# Substitutions in a minibinder against an Lcl C-terminal domain protein

The starting design was an 80-residue helical minibinder directed at the Lcl C-terminal domain-containing protein of Labilithrix luteola. All structures and binding effects described here were predicted by computation, not measured in a laboratory.

Target: MMRRTISARLVLLGLVVTLPTLADADADQYVAFNRQDVHITDFHTHLVWDRRVGPVVTFAEATALCAPNARVPTVKELLTLVDETPHPEYDETTGGLVTKMIDRDAFPATPVDAEYWTSSPSSPNYLFTVDFSTGSTATARYNGASLDKRRLRCVRFQK

Starting design: SEREELKLYNLNKIAEINKRGVKALREENGLKPGEKPTSKQEAKAYKEIAKEINAVLEEAGDDADEIYLEALDEFFELAE

Here is the predicted structure of the unmutated complex.
Amino acid sequence: MMRRTISARLVLLGLVVTLPTLADADADQYVAFNRQDVHITDFHTHLVWDRRVGPVVTFAEATALCAPNARVPTVKELLTLVDETPHPEYDETTGGLVTKMIDRDAFPATPVDAEYWTSSPSSPNYLFTVDFSTGSTATARYNGASLDKRRLRCVRFQK
Amino acid sequence: SEREELKLYNLNKIAEINKRGVKALREENGLKPGEKPTSKQEAKAYKEIAKEINAVLEEAGDDADEIYLEALDEFFELAE
Repeated sequence: MMRRTISARLVLLGLVVTLPTLADADADQYVAFNRQDVHITDFHTHLVWDRRVGPVVTFAEATALCAPNARVPTVKELLTLVDETPHPEYDETTGGLVTKMIDRDAFPATPVDAEYWTSSPSSPNYLFTVDFSTGSTATARYNGASLDKRRLRCVRFQK
Repeated sequence: SEREELKLYNLNKIAEINKRGVKALREENGLKPGEKPTSKQEAKAYKEIAKEINAVLEEAGDDADEIYLEALDEFFELAE
């Protein structure tokens, strides 16, 4: 006779409330309306990401480019895109092999020649950045006389 | 204006598609009132309506990006 430890599923809920589907959610995590969409939805976070990445910009330029319907992600949000499995590929921009730590089907346009802005302060004149070649964080100067330029992926939080 | 009227028309089409998709999501999975769908259930339902949503977006012109984002907001809100 089976115990009413259907609660064993509830023990799994101690980590994630709905997570009998965690492995399946990875296969269905990123969904777009069609292949031409410039946006993609992460169904784990309900965040909507721009699939495009433009040239390096200052943080002020990044903020303006994302407005009005999007914003620069926080470091926590941007880190959700890091795929811990390294994916080596040829990069025409650098003319060599690079590692990309991101789902390349969901985010095919992800150059790794520079880190990516976040809106999260690391120190008074610096913000955290994410390096998709290593999956790590760094920092960049957003304020003052000597401004850094970094890549940008805009995000819209759905509620 | 004509543009604003077209945008509202397309948003109404999206609303009807979302309502049908979420209704099907809840019925097919036996969700009780107030029960939240799983991420897999949401993603599957979204994929099933995606072709219809895309057809509206192809007709939406310059408003397509805004309509797309509002469609997603509404889908998640209804699916709760």

The binder lay across a patch of strands and loops, using its second and third helices. Binder Y46, A50, I53, L57 and Y68 gathered around target F33, while binder E42, A43, Y46 and F76 met target F43. Binder L69 rested against target H39, V48 and R156. Salt bridges joined binder K47 to target D28 and binder D73 to target R156.

Each round altered the best design so far and was compared with it.

## Round 1: L57D

Binder L57, in helix 2, leaned on target F33. Aspartate here was strongly disfavored by the calculation, and the starting design stayed. The variant had no reliable placement, probably because a short, charged side chain is a poor partner for an aromatic ring.

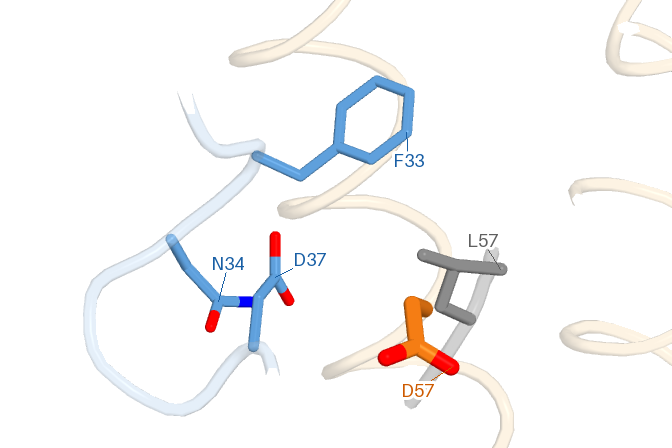
L57D, laid onto the earlier pose, near target F33, N34 and D37, with the old side chain gray, the new one orange and target residues blue. Throughout, dashed lines are the polar contacts of just the one model drawn; the text counts only contacts that most of the models share.

## Round 2: K40A and L69F

Binder K40, in helix 2, only grazed target D28. L69, in helix 3, touched target H39, V48 and R156, with a backbone hydrogen bond to R156. The calculation favored the pair, and both were carried forward.

A40 settled against D28, and F69 kept the leucine's partners without the hydrogen bond. Binder D65 and L72 lost their contacts, and D73 its salt bridge. The ring may have filled the site better, but neither substitution can be credited alone.

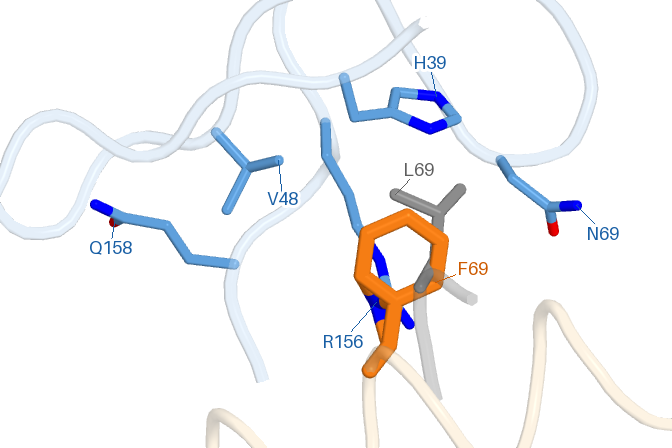
L69F among target H39, V48, N69, R156 and Q158.

## Round 3: A50S

Binder A50, in helix 2, sat against target F33. Serine was neither favored nor disfavored, so alanine remained. S50 made the same contact, suggesting that another small residue fitted about equally well.

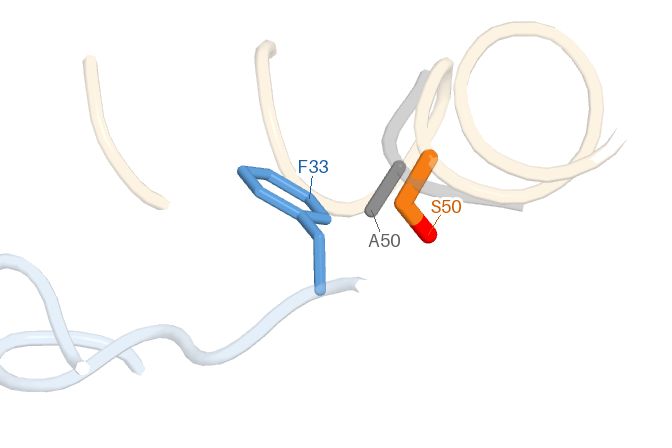
A50S beside target F33.

## Round 4: A43E

Binder A43, in helix 2, now touched target D28 and F43. The calculation strongly disfavored glutamate, which was dropped. No dependable pose emerged; the longer side chain probably lacked room, and its charge may have repelled D28.

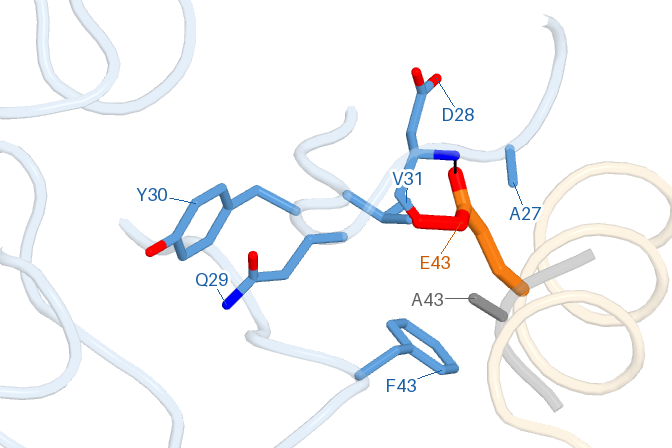
A43E near target D28, V31 and F43.

## Round 5: S39T

Binder S39, in helix 2, lay against target H44. Threonine was heavily disfavored and was not kept. The binder's position became uncertain, perhaps because even an added methyl group crowded this spot.

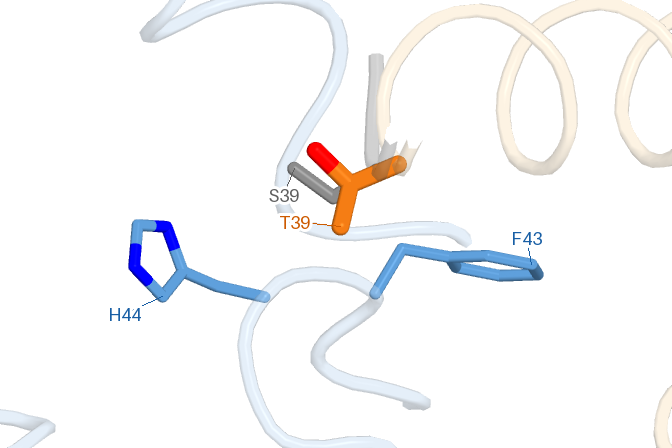
S39T beside target F43 and H44.

## Round 6: A43I and F69W

Binder A43 contacted target D28 and F43, and binder F69 contacted target H39, V48 and R156. This combination was disfavored and set aside. The complex could not be modelled with confidence. Both substitutions added bulk, and either could have been responsible.

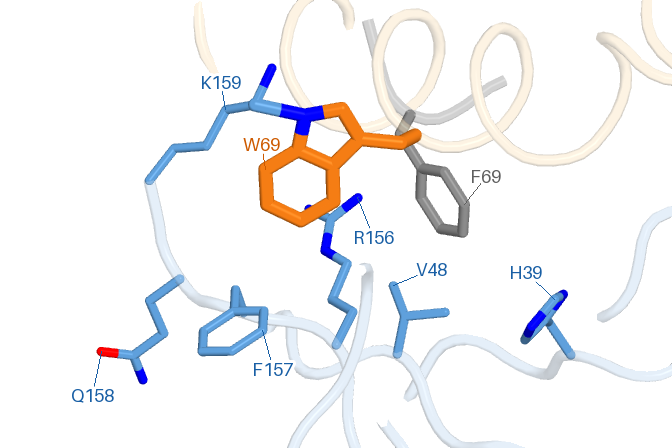
F69W near target H39, V48, R156 and F157.

## Round 7: K44N

Binder K44, in helix 2, had no persistent contact with the target. The calculation was indifferent to asparagine, and lysine stayed. N44 found no steady partner either, which likely explains the result, although neighboring contacts with target A27 and D28 shifted.

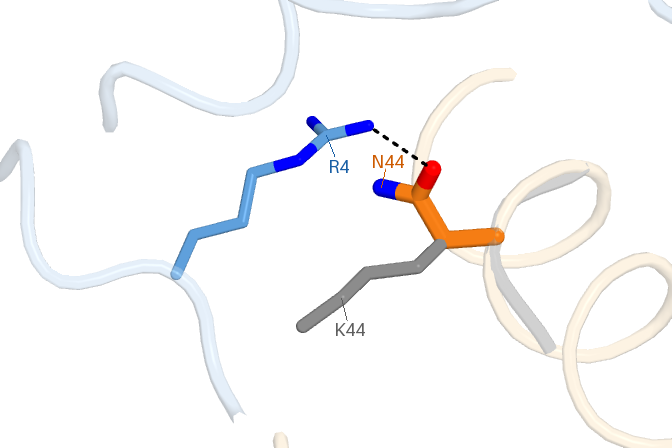
K44N and target R4, with the old binder laid onto the new pose.

## Round 8: F76H

Binder F76, in helix 3, rested on target F43 and H46. Histidine was strongly disfavored, so phenylalanine was retained. The variant lacked a trustworthy pose, suggesting that a smaller, more polar ring could not supply the hydrophobic surface needed.

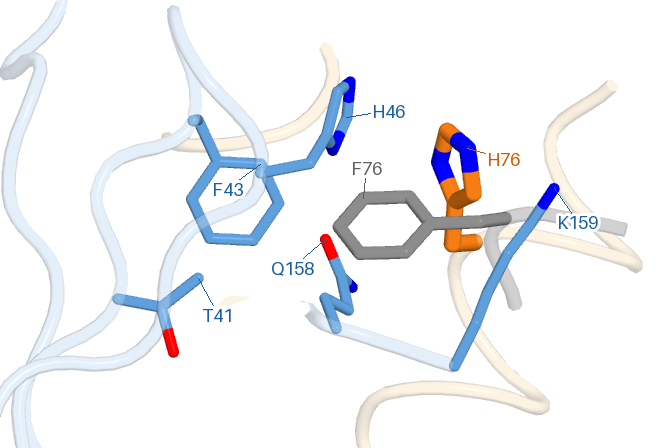
F76H near target T41, F43 and H46.

## Round 9: S39L and A40H

Binder S39 touched target H44, and binder A40 touched target D28. The calculation strongly disfavored the pair, and neither was kept. No clear binding arrangement was predicted. Crowding at position 39 would agree with the threonine result, but the histidine's share is unknown.

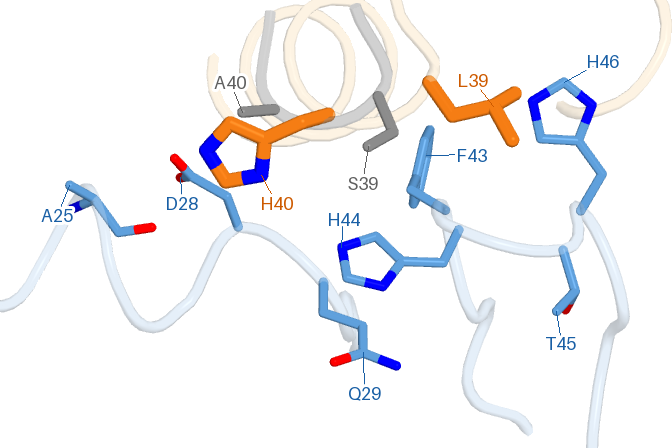
S39L and A40H, laid onto the earlier pose, near target D28, F43 and H44.

## Round 10: F69V

Binder F69 spanned target H39, V48 and R156. Valine was disfavored, leaving phenylalanine in place. V69 reached only R156 and was apparently too short to cover the site. New contacts from binder K47, L72 and F76 did not make up for it.

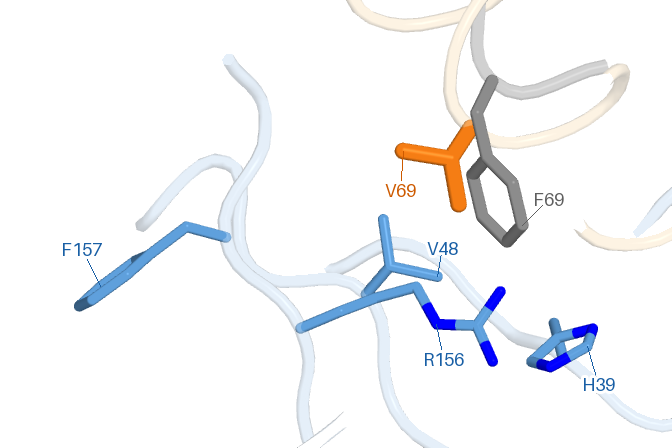
F69V near target H39, V48, R156 and F157.

## Round 11: E42R

Binder E42, in helix 2, lay along target F43 and hydrogen-bonded to target H46. Arginine was sharply disfavored and discarded. The pose became unreliable, plausibly because a longer, positive side chain could not replace glutamate as a hydrogen-bond acceptor.

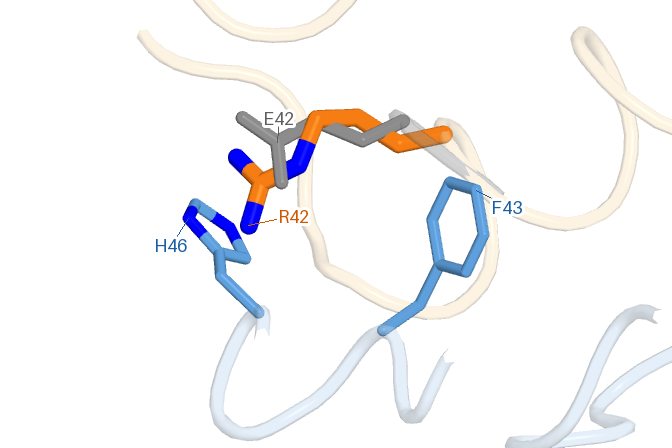
E42R beside target F43 and H46.

## Round 12: F75M

Binder F75, in helix 3, only brushed target F43. The calculation disfavored methionine, and it was not adopted. M75 touched target F33, and binder N54, L57 and D65 gained contacts with target N34 or R35. These gains do not explain the result; the ring may have supported the binder's own structure.

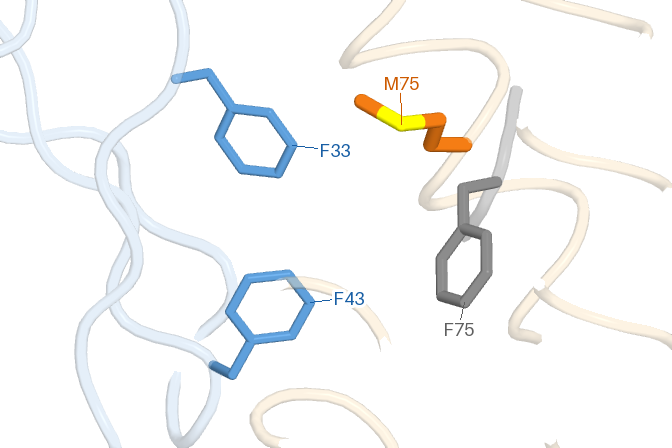
F75M near target F33 and F43.

## Round 13: F75G

The same F75, marginally in contact with target F43, was changed to glycine. This was strongly disfavored, and phenylalanine stayed. The variant could not be placed reliably. Glycine removes the side chain and tends to destabilize helices, which fits a structural role for F75.

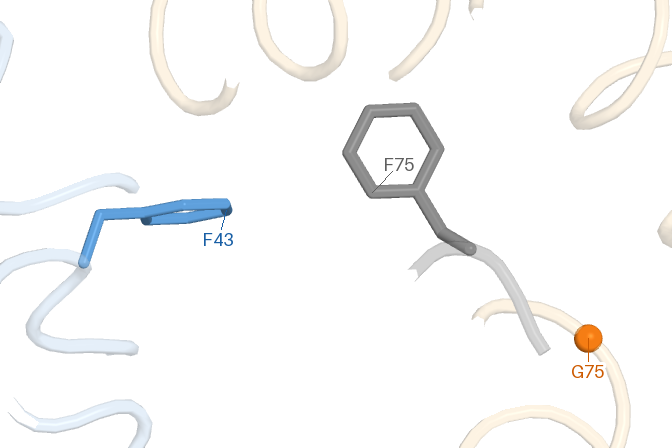
F75G, laid onto the earlier pose, near target F43.

## Round 14: A43K

Binder A43, against target D28 and F43, became lysine. The calculation disfavored it, so alanine remained. Again the pose was uncertain. Since both charges had fared poorly here, size seemed the main obstacle, with lysine perhaps better tolerated than glutamate near the acidic D28.

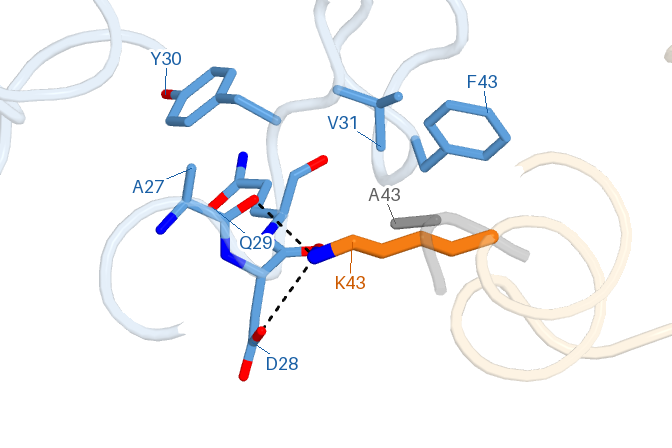
A43K near target D28, V31 and F43.

## Round 15: D73R

Binder D73, in helix 3, by now made only glancing contact with target K159. Arginine was strongly favored by the calculation and joined the best design so far.

R73 lay against target Q158, and binder S39 gained contact with target F43. The longer side chain may have reached surface that aspartate could not. No new salt bridge appeared, and the contacts only partly explain so large a gain.

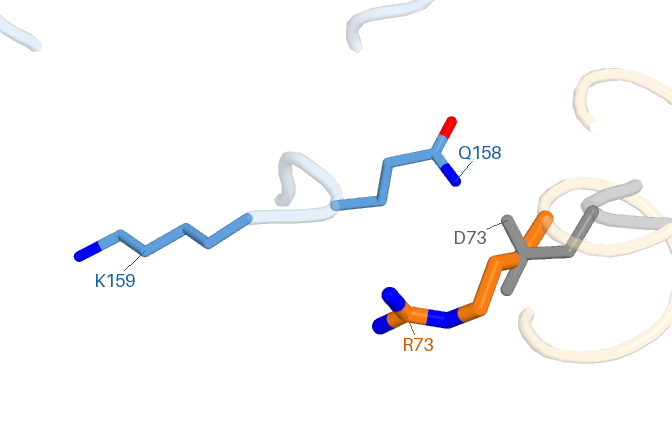
D73R beside target Q158 and K159.

## Round 16: Y46W

Binder Y46, in helix 2, touched both target F33 and F43. The calculation favored tryptophan, which was carried forward. W46 kept the same partners, and its broader ring system probably covered them more fully.

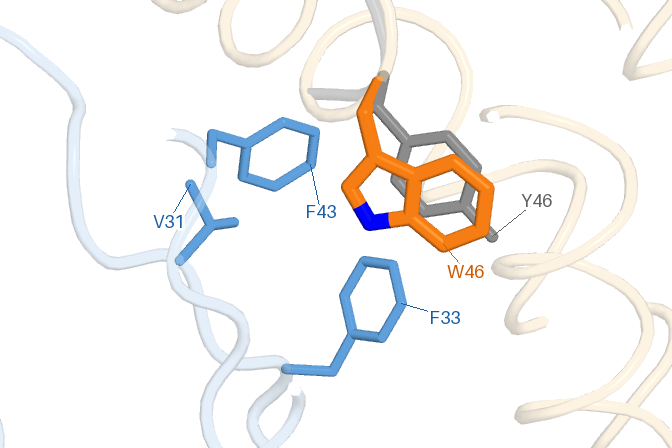
Y46W near target V31, F33 and F43, with the old binder laid onto the new pose.

## Round 17: F75I

Binder F75 still only skimmed target F43. Isoleucine was strongly disfavored and was dropped. I75 made no lasting target contact. Taken with methionine and glycine, this suggested that hydrophobicity alone was insufficient and that the ring's shape mattered, perhaps within the binder.

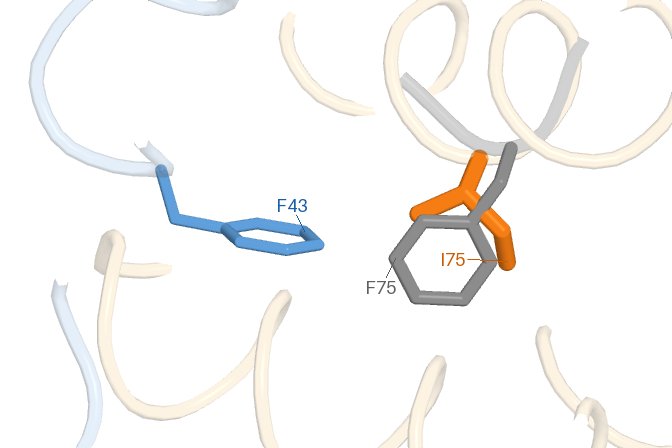
F75I near target F43.

## Round 18: G61Y

Binder G61, in a loop, lay just within reach of target R35. The calculation showed no real preference for tyrosine, so glycine stayed. Y61 had no steady partner and presumably lay outside the interface. A new hydrogen bond from binder S39 to target H44 brought no evident benefit.

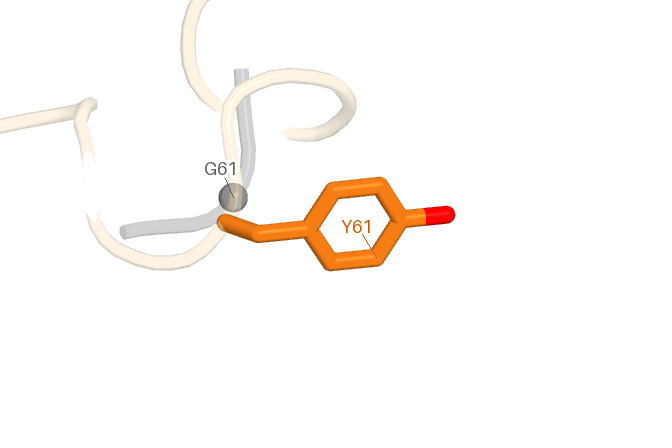
G61Y, with no target residue close enough to be drawn.

## The resulting design

The best design overall came from round 16 and carried K40A, Y46W, L69F and D73R. The calculation strongly favored it over the start and predicted its interface with confidence. In this model, binder F69 and R73 both touched target F157, and binder L57 lay against target R35.

Final design: SEREELKLYNLNKIAEINKRGVKALREENGLKPGEKPTSAQEAKAWKEIAKEINAVLEEAGDDADEIYFEALREFFELAE

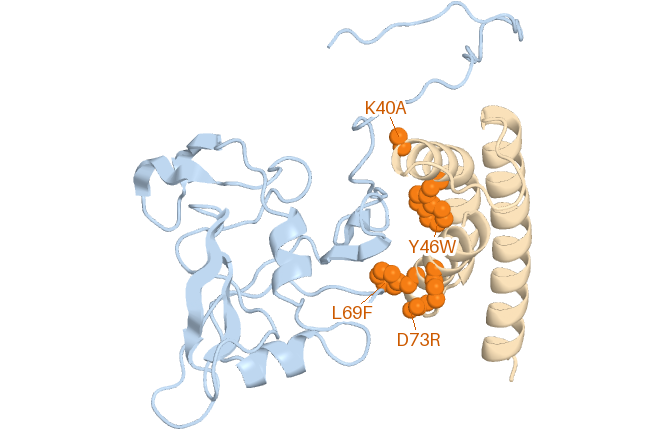
The final complex, with the target pale blue, the binder pale orange and side chains that differ from the start as orange spheres.

## What this target wants from a binder

The predictions favor aromatic cover for target F33 and F43. Binder position 46 bridged them, best as tryptophan, with Y68 on F33 and F76 on F43 and H46. Against target H39, V48 and R156, phenylalanine at binder position 69 was preferred to valine. At position 73, near target F157 and Q158, arginine was strongly preferred to aspartate.

They also favor keeping binder residues small at 39 and 43, where the fit appeared tight; alanine and serine both suited 50. Binder E42 supplied a hydrogen bond to target H46, and K47 a salt bridge to target D28, though K47 was never varied.

The predictions argue against aspartate at binder position 57, arginine at 42 and histidine at 76. They also argue against replacing F75, despite its slight target contact, while the substitutions tried at the peripheral positions 44 and 61 made little difference.